# Fitting a minibinder to a PadR family regulator

A tryptophan sits on a strand of the target, a PadR family transcriptional regulator from Microtetraspora. It shares the binding site with a proline-containing loop, several tyrosines and a run of arginines.

Target sequence: MWEPKNLLSPCLLLLLGERPDHGYELVRRLRPLGIVDGDTSTVYRTLRSLERHGCLCSDWAPSGTGPARRVYRITAKGQAELLSWLGTLEETRRRLDYYMRRLAPLIENRRSHPDGV

Starting binder, 74 residues: DQSFYFSLLREMQRASSLEELEQAFLSALRALVARFRRALRSGDGDPEAARRDFRSYVDATVDEFLFAKFDLVD

The binder's first helix rests against target Trp60 and Pro67, while its third helix stretches from that proline toward target Tyr44 and Arg48. All structures and outcomes here are computed, so read every binding effect as a prediction. Each mutant carries swaps in the binder, made on the best design so far.

1. p.Glu64Val replaces a third-helix glutamate that lies against target Trp60 and forms a salt bridge with target Arg70. Following this swap, the binder is predicted to bind more weakly, so the starting design stays. No reliable bound structure emerges, but the loss of the charge pair is a likely cause.

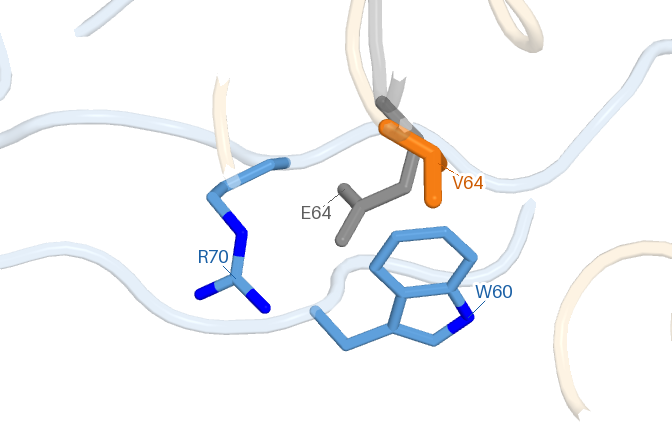
p.Glu64Val beside target Trp60 and Arg70, with the old side chain in gray, the new in orange and target residues in blue. These views use one predicted model apiece and draw its polar contacts as dashes; the description keeps to bonds found in a majority of the models.

2. p.Asp59Glu lengthens a third-helix acid that only grazes target Arg69. The model estimates that this boosts binding, and the mutant becomes the best design so far. Glu59 rests against target Tyr24 and hydrogen-bonds to it, while binder Asp63 gains a hydrogen bond to that tyrosine's backbone. The extra methylene probably supplies reach without giving up charge.

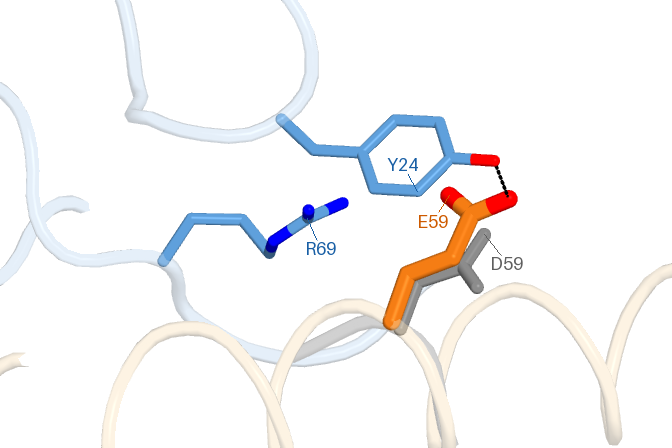
p.Asp59Glu with target Tyr24 and Arg69.

3. p.Glu64Gly removes the side chain that meets target Trp60 and Arg70. The swap weakens predicted binding and is dropped. The binder's placement is uncertain, but glycine can neither cover the ring nor pair with the arginine, and it tends to loosen helices.

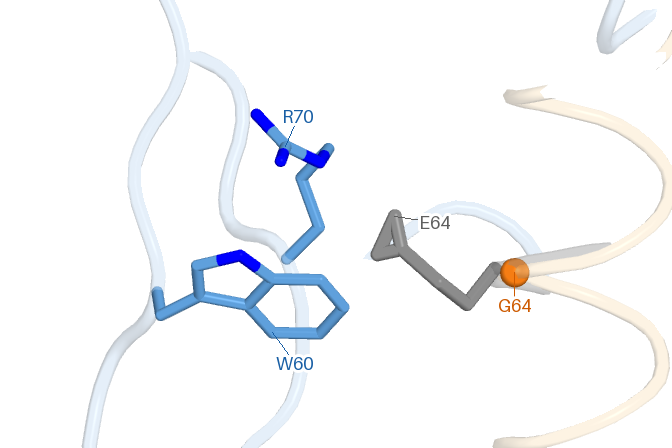
p.Glu64Gly with target Trp60 and Arg70.

4. p.Leu66Ile + p.Phe67Leu + p.Asp71Ile changes three third-helix residues, which respectively touch target Tyr44, lean on target Arg70 and pair with target Arg48. In the model, these swaps render the binder far less sticky, and none is kept. No dependable complex is found. Losing an aromatic ring and a salt bridge could both matter, though their shares cannot be separated.

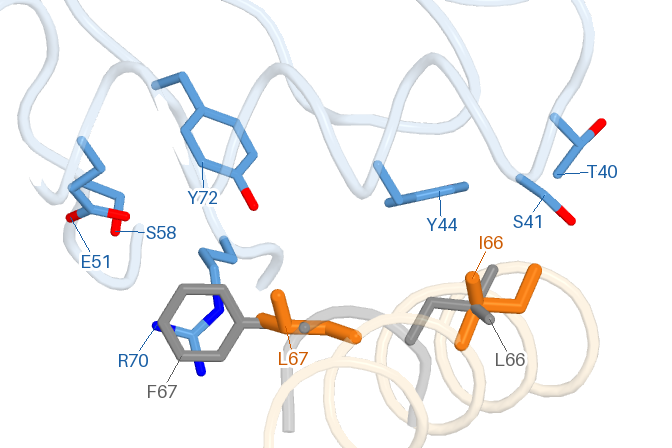
p.Leu66Ile + p.Phe67Leu among target residues including Tyr44, Arg70 and Tyr72.

5. p.Glu59Val replaces the glutamate that hydrogen-bonds to target Tyr24. The computed consequence for complex formation is a loss, so Glu59 stays. The mutant has no clear docking position. Short, nonpolar valine presumably lacks both the reach and the hydrogen-bond acceptor that suit the tyrosine.

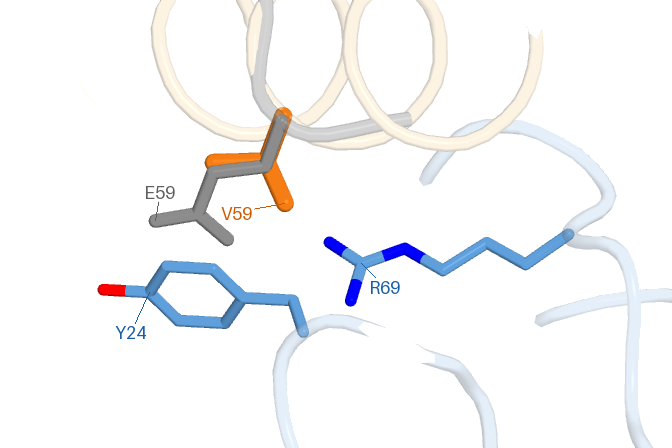
p.Glu59Val with target Tyr24 and Arg69.

6. p.Tyr5Arg + p.Glu59Asp + p.Phe67Leu alters a first-helix contact with target Pro67 and third-helix contacts with target Tyr24 and Arg70. Predicted binding suffers badly, and the set is discarded. The model cannot place this binder reliably. Shortening residue 59 undoes an earlier gain, and an added positive charge may be unwelcome at an arginine-rich site.

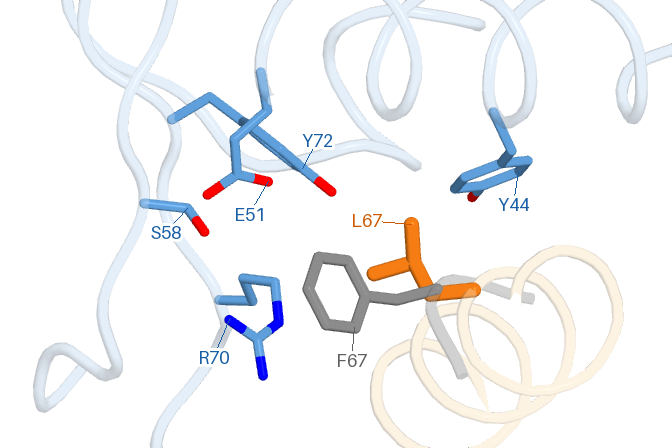
p.Phe67Leu among target residues including Tyr44, Arg70 and Tyr72.

7. p.Glu64Leu + p.Phe67Leu replaces two residues that contact target Arg70, the first also touching target Trp60. Following these swaps, the binder is expected to bind more weakly, and both are dropped. The bound arrangement is unresolved, but the result resembles the single swaps at position 64, so the missing acid may be explanation enough.

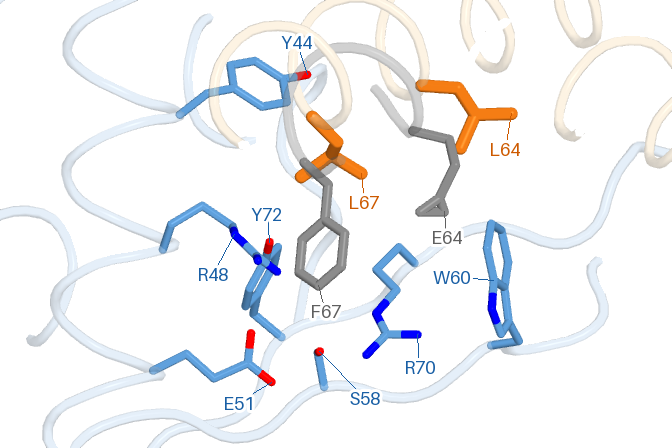
p.Glu64Leu + p.Phe67Leu among target residues including Arg48, Trp60 and Arg70.

8. p.Ala60Gln enlarges a third-helix alanine tucked against target Pro67 and Arg69. The model estimates that this sharply diminishes binding, so alanine stays. There is no trustworthy complex to inspect, but glutamine probably needs more room than the target's loop allows.

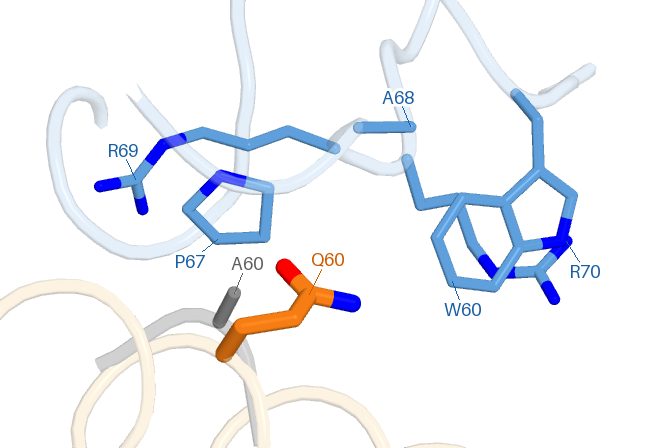
p.Ala60Gln with target Trp60, Pro67, Ala68, Arg69 and Arg70.

9. p.Arg55Thr changes a third-helix residue with no consistent target contact. It has essentially no effect on predicted binding and is not carried forward. Threonine makes no lasting contact either, which likely explains the tolerance. Elsewhere, the backbone of binder Phe70 gains a hydrogen bond to target Arg52, without evident benefit.

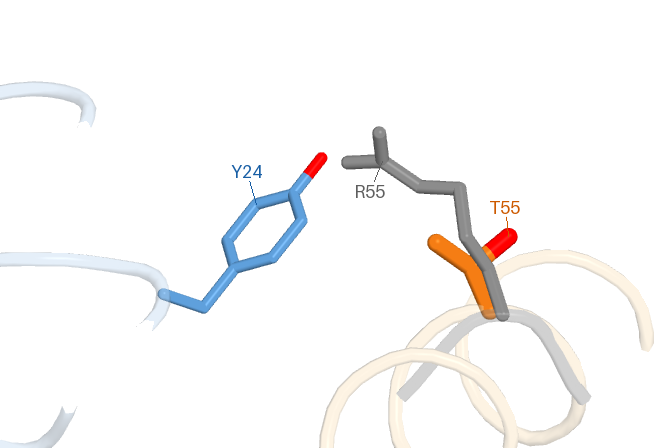
p.Arg55Thr with target Tyr24.

10. p.Ser56Leu + p.Ala60Thr enlarges two third-helix residues facing target Pro67, with the alanine also meeting target Arg69. The pair leaves the modeled binder much less sticky and is rejected. No convincing fit appears. Crowding against the loop is plausible, though either swap could be responsible.

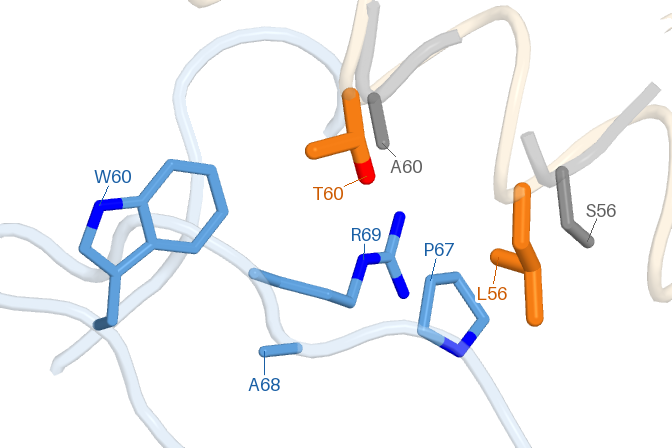
p.Ser56Leu + p.Ala60Thr with target Trp60, Pro67, Ala68 and Arg69.

11. p.Arg55Gln + p.Ser56His + p.Glu64Lys changes the unengaged arginine, the serine against target Pro67 and the glutamate against target Trp60 and Arg70. The predicted consequence is a large loss of binding, and none is retained. The geometry is uncertain, but lysine may repel target Arg70 while histidine crowds the loop.

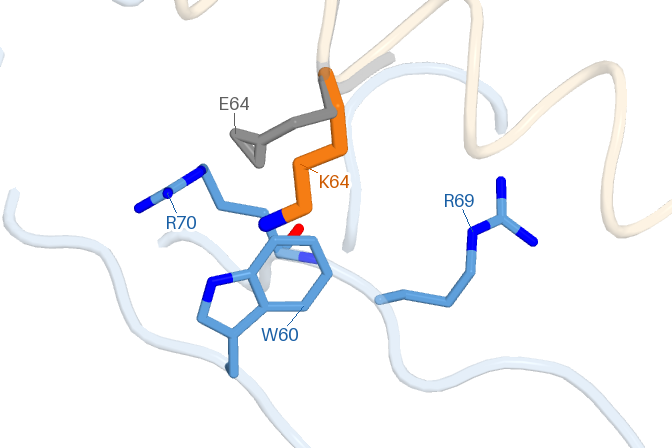
p.Glu64Lys, laid onto the earlier design's pose, with target Trp60, Arg69 and Arg70.

12. p.Leu9Ile + p.Ser56Ala adjusts a first-helix contact with target Trp60 and the serine against target Pro67. Predicted binding improves greatly, making this the best design so far. Both positions keep their partners, while binder Phe6 now touches target Pro62 and binder Asp71 settles against target Arg48. Alanine favors helices and suits proline's nonpolar ring, and isoleucine may fit the tryptophan better, but neither swap can claim the credit alone.

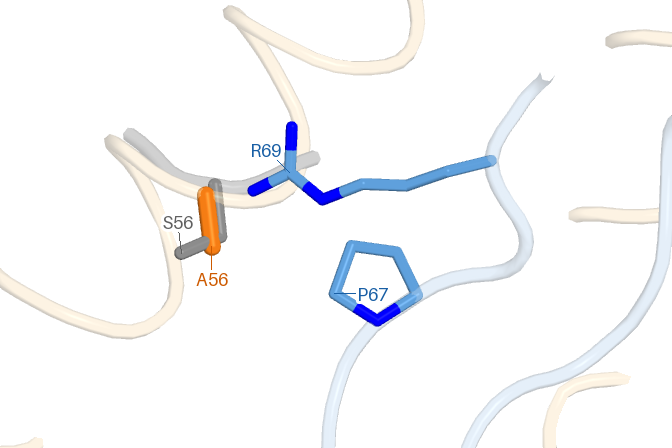
p.Ser56Ala with target Pro67 and Arg69.

13. p.Ala34Arg + p.Val62Arg + p.Phe67Tyr changes two residues without regular target contacts, in the second and third helices, plus the ring against target Arg70. Following these swaps, the binder is predicted to bind about as strongly as before, so they are not kept. Neither new arginine engages the target. Tyr67 touches target Arg48, Glu51, Arg70 and Tyr72 and hydrogen-bonds to the glutamate. The backbone of binder Phe70 bonds to target Arg52, while binder Asp63 loses touch with target Gly23. The contacts do not explain why this richer interface brings no gain.

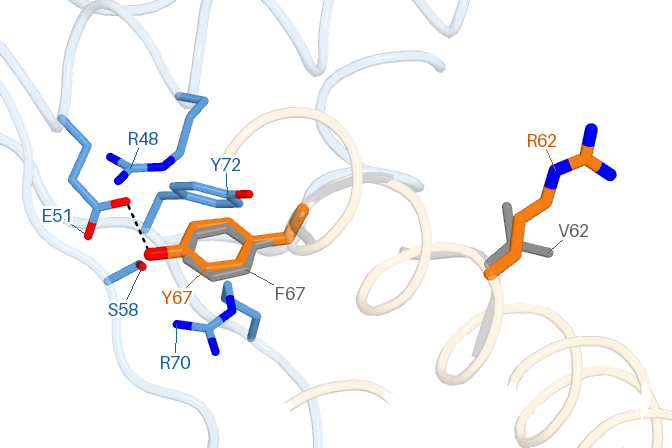
p.Val62Arg + p.Phe67Tyr with target Arg48, Glu51, Ser58, Arg70 and Tyr72.

14. p.Met12Ile + p.Val62Arg + p.Val73Ile changes residues in the first helix, third helix and tail, none in persistent contact with the target. The model estimates that binding strengthens, and this becomes the best design so far. Arg62 only brushes target Thr40 and Tyr44, and neither isoleucine engages. Binder Tyr5 now meets target Ala68 and hydrogen-bonds to its backbone, while binder Phe6 leaves target Pro62. The benefit may be indirect, perhaps a shift in how the helices sit, and cannot be assigned to one swap.

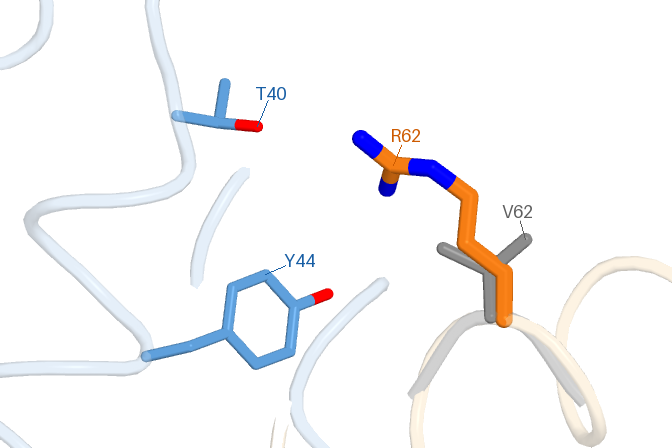
p.Val62Arg with target Thr40 and Tyr44.

15. p.Asp63Ile replaces a third-helix aspartate nestled among target Gly23, Tyr24 and Tyr44, where it hydrogen-bonds to the Tyr24 backbone and to Tyr44. The swap severely weakens predicted binding, so aspartate stays. The complex is poorly defined, but isoleucine's side chain can make neither bond and would likely leave those polar groups unsatisfied.

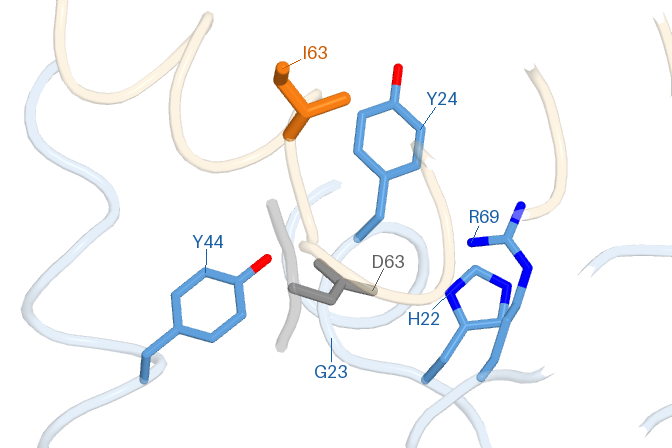
p.Asp63Ile, laid onto the earlier design's pose, with target His22, Gly23, Tyr24, Tyr44 and Arg69.

16. p.Ala56Val + p.Asp63Trp + p.Phe67Ile changes the alanine against target Pro67, the aspartate bonded to target Tyr24 and Tyr44, and the ring against target Arg48 and Arg70. Together they make the binder far less sticky in the model and are dropped. No reliable placement emerges. Losing the aspartate's hydrogen bonds could suffice, although the other swaps may contribute.

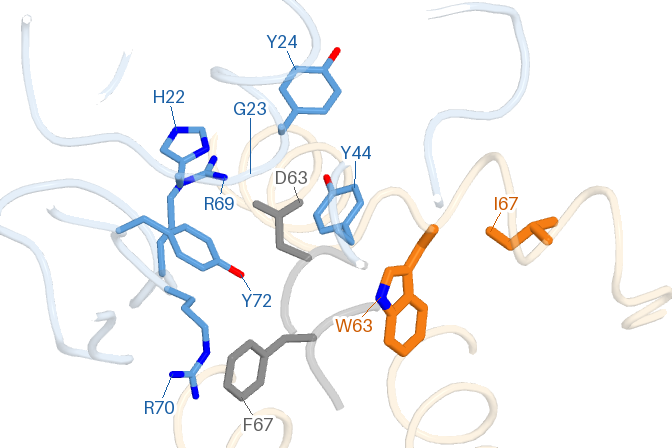
p.Asp63Trp + p.Phe67Ile, laid onto the earlier design's pose, among target residues including Tyr24, Tyr44 and Arg70.

17. p.Glu59Tyr + p.Ala60Lys + p.Asp63Ser replaces the glutamate that now touches target Tyr24 and pairs with target Arg69, the alanine against target Pro67 and Arg69, and the aspartate linking target Tyr24 and Tyr44. Computed binding suffers heavily, and the mutant is set aside. Its bound structure is uncertain, but removing two acids while adding a long, positive side chain near target Arg69 probably spoils both charge and fit.

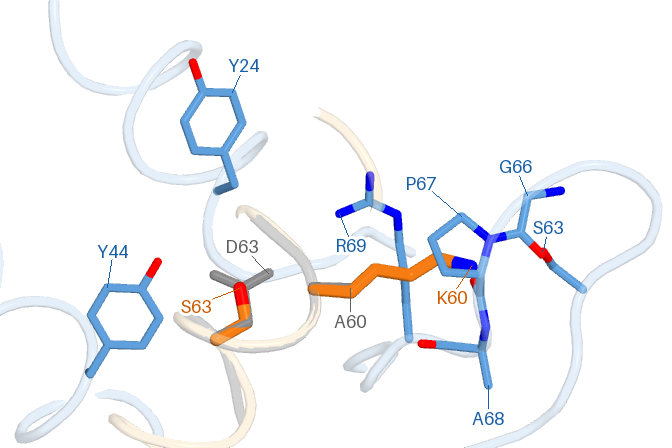
p.Ala60Lys + p.Asp63Ser, laid onto the earlier design's pose, among target residues including Tyr24, Tyr44, Pro67 and Arg69.

The best design overall is mutant 14, which carries p.Leu9Ile + p.Met12Ile + p.Ser56Ala + p.Asp59Glu + p.Val62Arg + p.Val73Ile. It is predicted to bind far better than the starting design, and its interface is modeled with confidence.

Final binder: DQSFYFSLIREIQRASSLEELEQAFLSALRALVARFRRALRSGDGDPEAARRDFRAYVEATRDEFLFAKFDLID

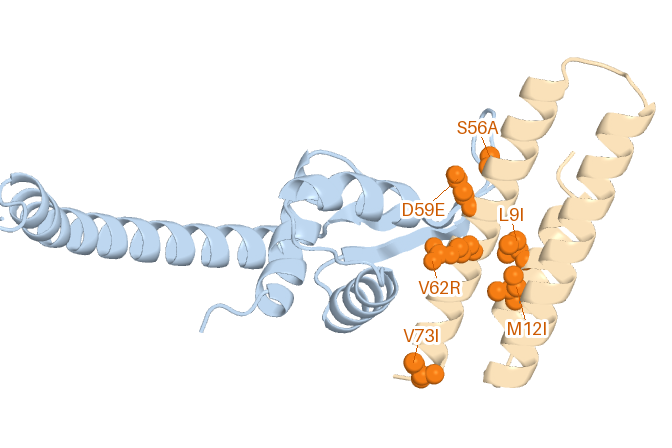
The whole final complex, with the target in pale blue, the binder in pale orange and side chains that differ from the start as orange spheres.

The predictions favor a binder with well-placed acids along its third helix. Single swaps support Glu59 reaching target Tyr24 and Arg69, Asp63 hydrogen-bonding to target Tyr24 and Tyr44, and Glu64 lying against target Trp60 while pairing with target Arg70. Binder Asp71 and Asp74 add modeled salt bridges to target Arg48 and Arg52, though neither is tested alone.

Against target Pro67, the predictions favor small side chains: alanine at binder position 60 and, on evidence from combined swaps, at 56. Binder Tyr5, Phe6 and Ile9 give target Trp60 hydrophobic cover, and binder Leu66 and Phe70 do the same for target Tyr44. An aromatic ring seems preferable at binder position 67, although it never changes in isolation. The swaps to avoid are those that strip out the interface acids, add bulk against the proline loop or point positive charge at the target's arginines.